User: How does a nanobody grip a largely helical surface that mixes long, charged side chains with exposed aromatic rings? The target is a homeobox domain-containing protein from Meloidogyne incognita.

Target: MFSEKSLISLLEHRFSEQKYLASTERALLASQLKIRDGQVKTWFQNRRTKWRRKIDEEESKKKSERK

Starting nanobody: QVQLVESGGGLVQAGDSLRLSCAASGLTFSLYETGWFRQAPGREREFVASILRVGLTYYGTDSVKGRFAISRDNAKNTMYLQMNSLKPEDTAVYYCAATSSYDPLSDFDYWGQGTQVTVSS

Predicted starting complex, target first:
């Protein structure tokens, strides 16, 4: 059980609940995970980019399947 | 040249409603994720709500959820934020924003100049 896998799992769980964190929420989460506030900020930015891309890909796939 | 212009801000009393508008030129909102952010004095800019290109909406903290409603009229190239049951803690400059990019280094690329909302008790 690697601490990195546990960290990613906790971040993914929080992202499933909330796509955007206020600065106080981000700082609290960073403290709880014992990482820097900027690391949480960057992780969420990257994760939102993946999320947006996946939604766009799913919409594109739906259009292809209807044709 | 991209320009986002917010309007509809003002001074209101707690419990009042306001509707903010964001008109865009130089970009087509339907091709973008668009959203609202706010910044109170001495605080970082905070996410309020957004609309994805596919029309899904997302809201920030639970305190704005259920009181605020984001919408977009693609034919008018305009985005709205309906704010109900306003509280003094909603006092801030409200910014509209847009992003076309999947770039993880930049969340939102385009920003308006902001409109002041002040809620007195």
């Amino acid at each position: 059980m690697f601490s990195e896998k546990s960290l990613i799992s906790l971040l993914e769980h929080r992202f499933s609940e909330q796509k955007y964190l206020a600065s106080t929420e981000r700082a609290l989460l960073a403290s709880q995970l014992k990482i820097r506030d900027g690391q949480v900020k960057t992780w969420f930015q990257n994760r939102r980019t993946k999320w947006r891309r996946k939604i766009d890909e799913e919409e594109s796939k739906k259009k292809s399947e209807r044709k | 040249q991209v320009q986002l212009v917010e309007s509809g801000g003002g001074l209101v009393q707690a419990g009042d409603s306001l509707r903010l508008s964001c008109a865009a030129s130089g970009l087509t909102f339907s091709l973008y994720e668009t959203g609202w952010f706010r910044q109170a004095p001495g605080r970082e800019r905070e996410f309020v709500a957004s609309i994805l290109r596919v029309g899904l909406t997302y809201y920030g903290t639970d305190s704005v959820k259920g009181r605020f409603a984001i919408s977009r009229d693609n034919a008018k190239n305009t985005m709205y934020l309906q704010m109900n049951s306003l509280k003094p803690e909603d006092t801030a400059v409200y910014y509209c924003a847009a992003t076309s990019s999947y770039d993880p280094l930049s969340d939102f690329d385009y920003w308006g100049q902001g409109t002041q909302v002040t809620v007195s008790s």

Advisor: It has to offset the cost of pulling charges out of water while covering the nonpolar patches. Every structure and outcome here is computed, and none is measured. Numbering is sequential along each chain, with no antibody scheme.

Initially, the binder's Glu33 in CDR1 and Asp107 in CDR3 pair with target Arg52, while CDR2 lies over target Trp51 and Ile55. Each step is compared with the running best, beginning with this design.

User: Does L52I+Y58R+Y102F reduce the binder's affinity?

Advisor: Yes, the predicted reduction is large. The binder's Leu52 originally covers target Trp51 and Ile55, Tyr58 meets target Lys19 and Trp51, and Tyr102 hydrogen-bonds to target Asp56. Phenylalanine lacks that hydroxyl, and arginine might repel the lysine, but the variant has no reliable placement to confirm either idea.

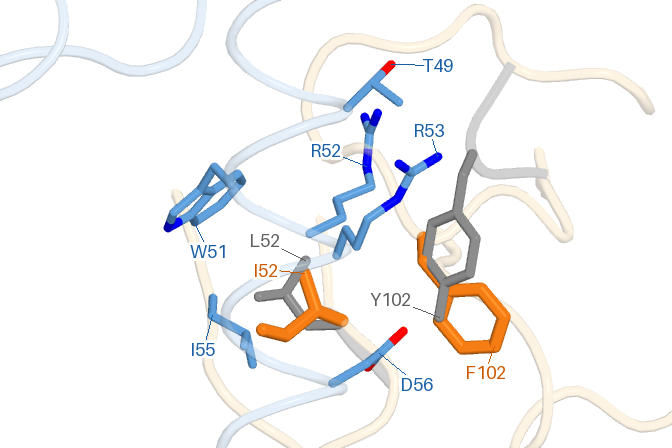
Y102F and L52I on the earlier pose near target Trp51, Arg52, Ile55 and Asp56, with old side chains gray, new ones orange and target residues blue. The close-ups each come from a single predicted structure, whose polar contacts are dashed; a bond that most other predictions lack is treated as absent in the text.

User: Should I expect R53W+V54P+D103N to boost binding?

Advisor: No, expect a decline, with no dependable pose. Tryptophan cannot keep binder Arg53's salt bridge to target Asp56, and proline may distort CDR2 where Val54 touches target Ile55 and Glu59. The binder's Asp103 only grazes target Thr49 beforehand.

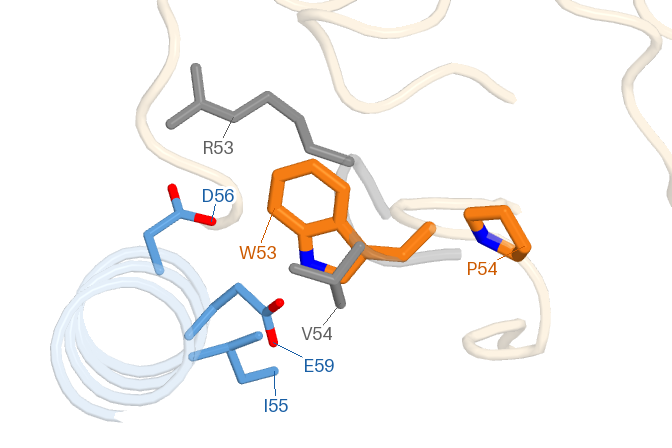
V54P and R53W overlaid on the earlier pose beside target Ile55, Asp56 and Glu59.

User: Would you keep the L52Q+Y102L+D107T variant or drop it?

Advisor: Drop it; predicted binding suffers badly, and its position is uncertain. Threonine removes the charge that pairs binder Asp107 with target Arg48 and Arg52, glutamine brings polarity to the patch at target Trp51, and leucine cannot hydrogen-bond to target Asp56 as tyrosine does. Any of these could contribute.

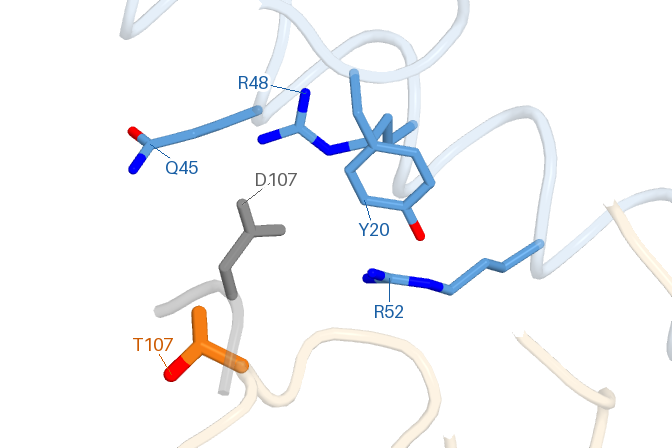
D107T with target Tyr20, Gln45, Arg48 and Arg52.

User: With Y102T+D107E, does the binder become less sticky?

Advisor: No, it is predicted to be about equally sticky, so the starting design stays. The binder's Glu107 preserves the salt bridges to target Arg48 and Arg52, while Thr102 gives up tyrosine's contacts with target Arg52, Arg53 and Asp56. New hydrogen bonds, from binder Glu44 to target Ser23 and binder Tyr58 to the backbone of target Lys19, may compensate.

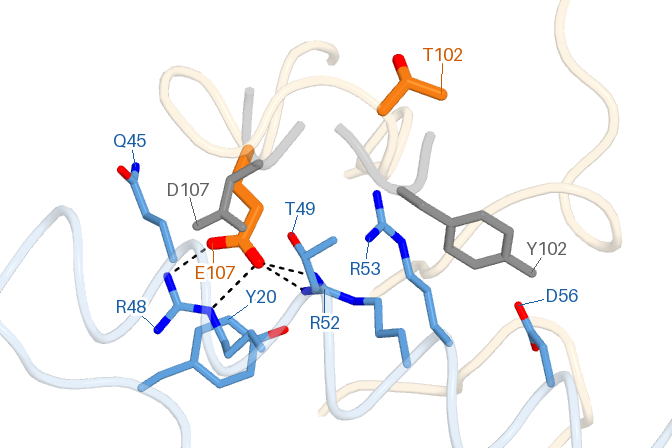
D107E and Y102T near target Arg48, Arg52, Arg53 and Asp56.

User: How does binding shift, if at all, with V54A+Y58S?

Advisor: It shifts downward in the prediction, and no clear arrangement emerges. Both side chains shrink, plausibly uncovering target Ile55 and Glu59 beside binder Val54, and target Lys19 and Trp51 beside binder Tyr58.

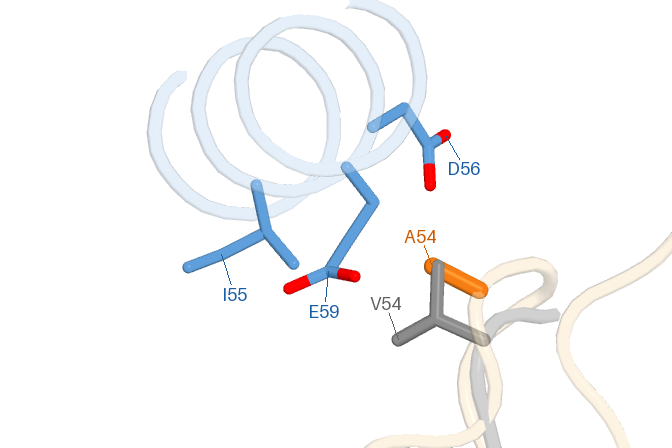
V54A beside target Ile55, Asp56 and Glu59.

User: Is Y32K+S101N+S106H deleterious to binding?

Advisor: No, it is predicted to be advantageous and becomes the running best. The binder's Tyr32 has no lasting contact, whereas Lys32 reaches target Asp56 and forms a salt bridge. Binder Arg53 gains one with target Glu59, though binder Glu33 loses some contact with target Arg52. Binder positions 101 and 106 stay unengaged, making lysine the likeliest contributor, although this step does not isolate it.

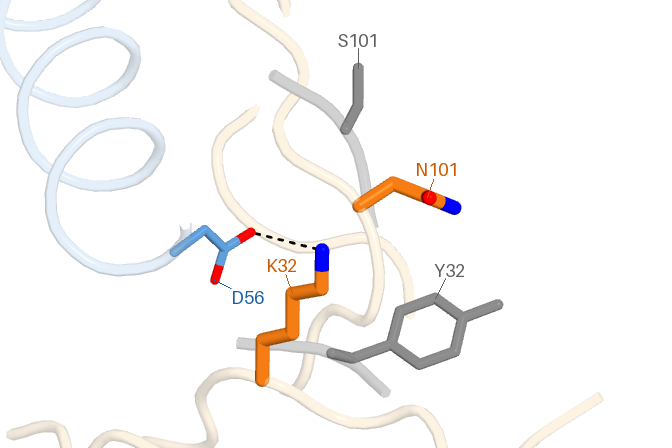
Y32K and S101N, shown with target Asp56.

User: Does Y58L+L105T reduce affinity?

Advisor: No, it raises predicted affinity, and both substitutions carry forward. The binder's Leu58 meets target Lys19 and Trp51 as tyrosine does, suggesting that a nonpolar side chain suffices. Its Thr105, like the leucine before, only brushes target Gln45.

Binder Leu56 replaces Leu52 against target Trp51, binder Glu33 again lies against target Arg52, and binder Tyr102 gains a backbone hydrogen bond with target Arg53. The benefit may come from this resettling.

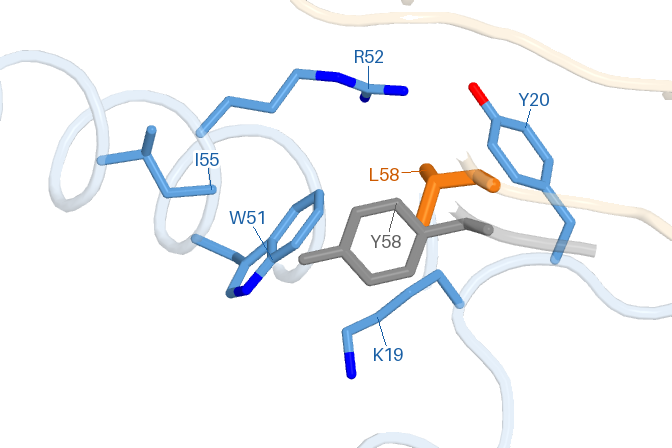
Y58L among target Lys19, Tyr20 and Trp51.

User: Should I expect K32H to boost binding?

Advisor: No, expect a steep decline. Histidine is shorter and mostly uncharged, and the salt bridge to target Asp56 disappears. Binder Tyr102 also loses its hold on target Arg52 and Arg53, which new contacts at target Trp51 and Tyr20 apparently cannot offset. This lone substitution supports a real role for the lysine.

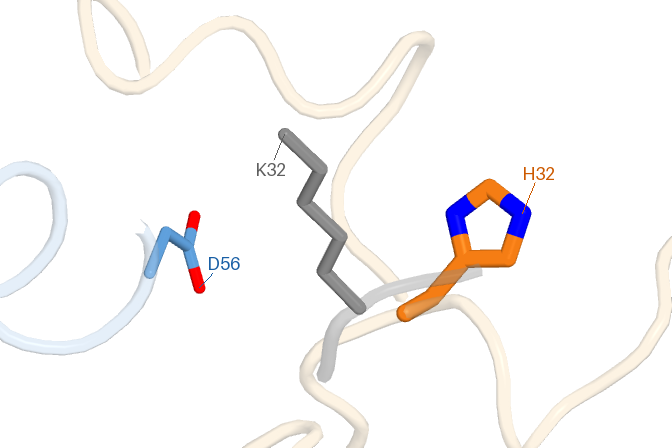
K32H beside target Asp56.

User: Would you keep or drop V54W+Y102D+F108L?

Advisor: Drop it; computed binding falls sharply, without a trustworthy pose. Tryptophan may crowd target Ile55 and Glu59, while aspartate replaces binder Tyr102's ring with a negative charge near target Asp56. Binder Phe108 only skims target Tyr20 and Arg52 beforehand, but its share of the loss cannot be separated.

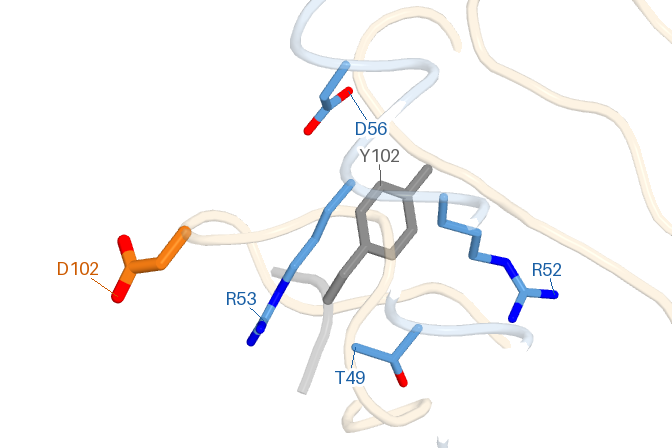
Y102D on the earlier pose, near target Arg52, Arg53 and Asp56.

User: With D103E+D107N, does the binder become less sticky?

Advisor: Yes, far less sticky by prediction, and its placement is unresolved. In the running best, binder Asp103 makes a backbone hydrogen bond with target Thr49, and binder Asp107 pairs with target Arg48 and Arg52. Losing the latter charge is a plausible cause, since the earlier variant with glutamate there holds level, but D103E could matter too.

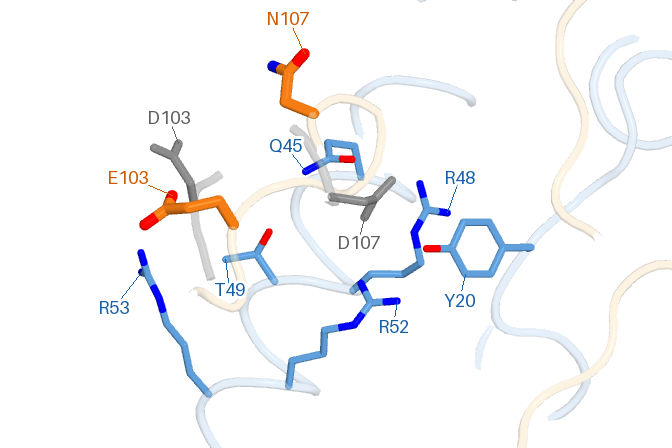
D107N and D103E on the earlier pose, with target Arg48, Thr49 and Arg52.

User: How does binding shift with K32G?

Advisor: It shifts downward in the model, and the pose moves. Glycine cannot reach target Asp56, and binder Glu33 and Tyr102 lose packing against target Arg52, although target Tyr20 gains contacts. As with histidine, the missing salt bridge is the likely cost. The contacts do not clearly explain why glycine fares less badly.

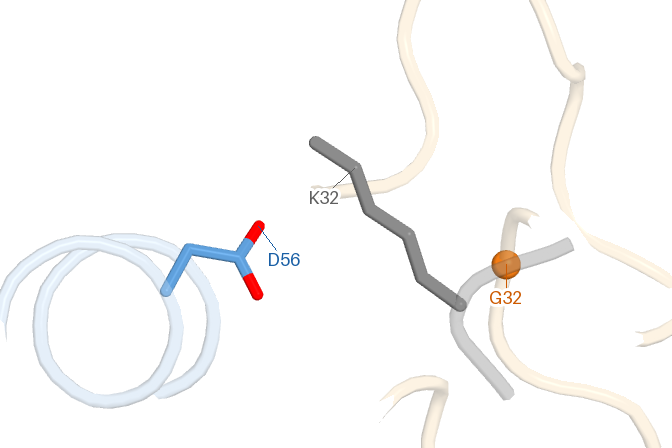
K32G with target Asp56.

User: Is L52F deleterious to binding?

Advisor: No, it is advantageous in the prediction and becomes the running best. Going into this step, binder Leu52 touches only target Ile55; Phe52 spans target Trp51, Arg52 and Ile55. Its broad ring probably fills this patch better. Binder Phe37 and Leu58 also come against target Tyr20, while binder Val54 leaves target Ile55.

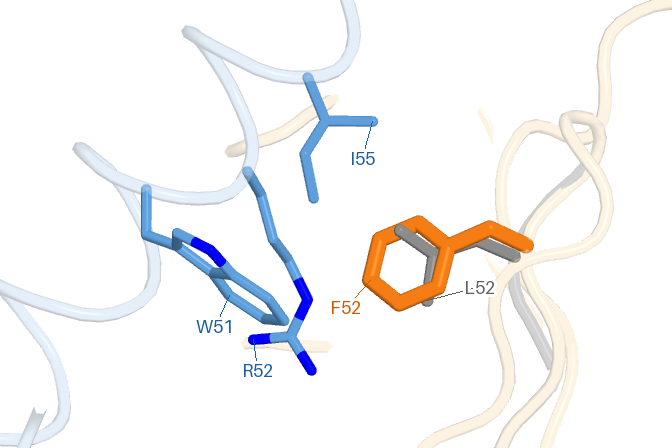
L52F among target Trp51, Arg52 and Ile55.

User: Does K32N+E33P+D103I reduce affinity?

Advisor: Yes, the predicted drop is large, and the complex cannot be modelled with confidence. The binder loses the charges that pair its Lys32 with target Asp56 and its Glu33 with target Arg52. Proline may also bend CDR1, and isoleucine might disturb binder Asp103's backbone hydrogen bond with target Thr49.

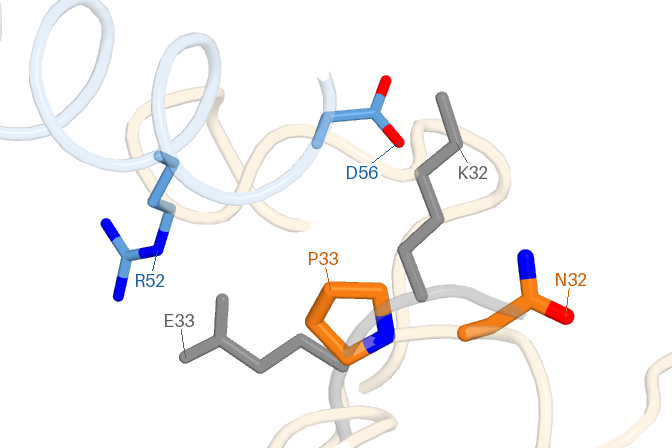
K32N and E33P on the earlier pose, beside target Arg52 and Asp56.

User: Should I expect E33R+L56I to boost binding?

Advisor: No, expect a major decline, with no settled binding mode. Reversing binder Glu33's charge would put an arginine against target Arg52, a likely repulsion. Isoleucine could also fit target Trp51 less well than binder Leu56 does.

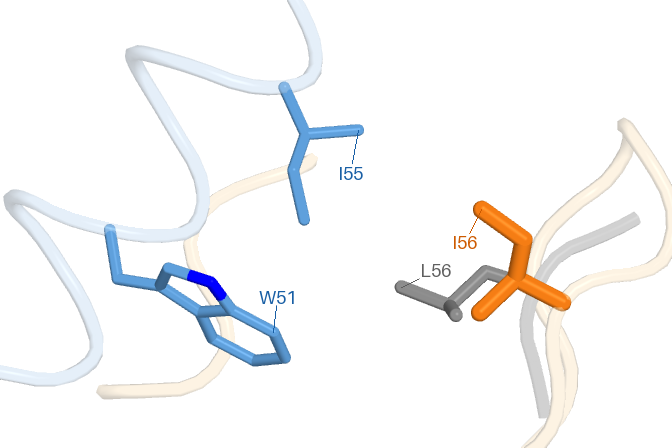
L56I on the earlier pose, near target Trp51 and Ile55.

User: Would you keep or drop E33I+P104A?

Advisor: Drop it; modelled binding suffers greatly. The binder's Ile33 still touches target Arg52 but cannot form a salt bridge. Binder Pro104 rests on target Thr49 and makes a backbone hydrogen bond with target Gln45, whereas alanine merely grazes the threonine. Contacts at target Tyr20, Arg53 and Asp56 also weaken, despite a new backbone hydrogen bond between binder Asp107 and target Arg52. Lost charge and a looser loop may both count.

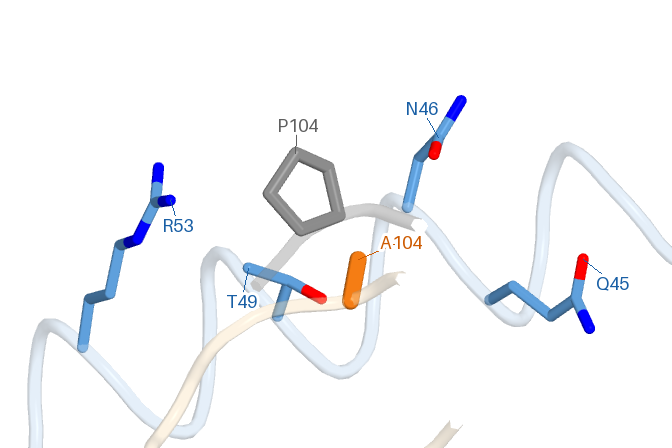
P104A near target Gln45, Asn46 and Thr49.

User: With F108I, does the binder become less sticky?

Advisor: Yes, it is predicted to be much less sticky. Binder Phe108 has only slight contact with target Tyr20 and Arg52, and isoleucine has none that persists. Yet backbone hydrogen bonds also vanish between binder Asp103 and target Thr49, and between binder Pro104 and Thr105 and target Gln45. The ring probably supports the shape of CDR3.

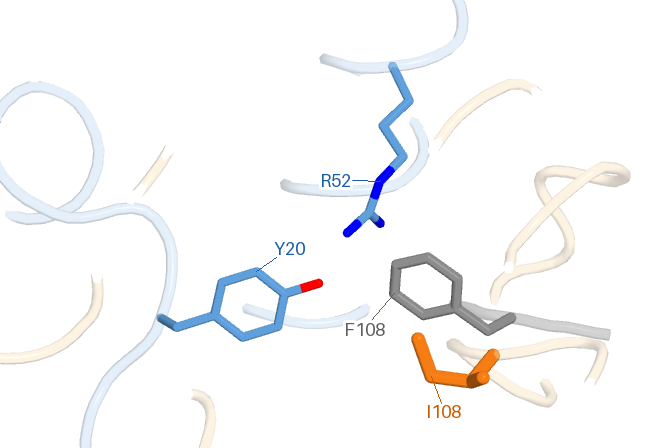
F108I with target Tyr20 and Arg52.

User: Which design is best overall?

Advisor: The one carrying Y32K+L52F+Y58L+S101N+L105T+S106H. Its predicted binding is far better than the starting design's, and its interface is modelled with confidence.

Final nanobody: QVQLVESGGGLVQAGDSLRLSCAASGLTFSLKETGWFRQAPGREREFVASIFRVGLTLYGTDSVKGRFAISRDNAKNTMYLQMNSLKPEDTAVYYCAATSNYDPTHDFDYWGQGTQVTVSS

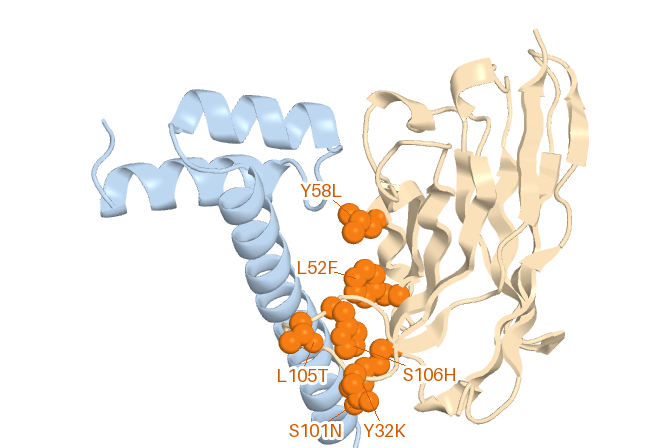
The final complex, with the target pale blue, the binder pale orange and side chains that differ from the start as orange spheres.

User: What does this target want from a binder?

Advisor: The predictions favor matched charges around a nonpolar center. Binder Lys32 pairs with target Asp56, and acids at binder positions 33 and 107 meet target Arg52, with the latter also reaching target Arg48. Binder Arg53 pairs with target Glu59, though close to target Lys63, and framework Glu44 with target Arg26.

Over target Trp51, they favor an aromatic ring at binder position 52, accompanied by Leu56 and Leu58, while framework Phe37 and Phe47 cover target Tyr20. In CDR3, they favor keeping Phe108, apparently to hold the loop against target Gln45 and Thr49. Binder Tyr102 makes broad contact but may be replaceable.

They disfavor histidine or glycine at binder position 32 and isoleucine at 108. Removing the acids at 33 or 107, or replacing binder Val54 or Pro104, also looks risky, though that evidence comes only from combined substitutions.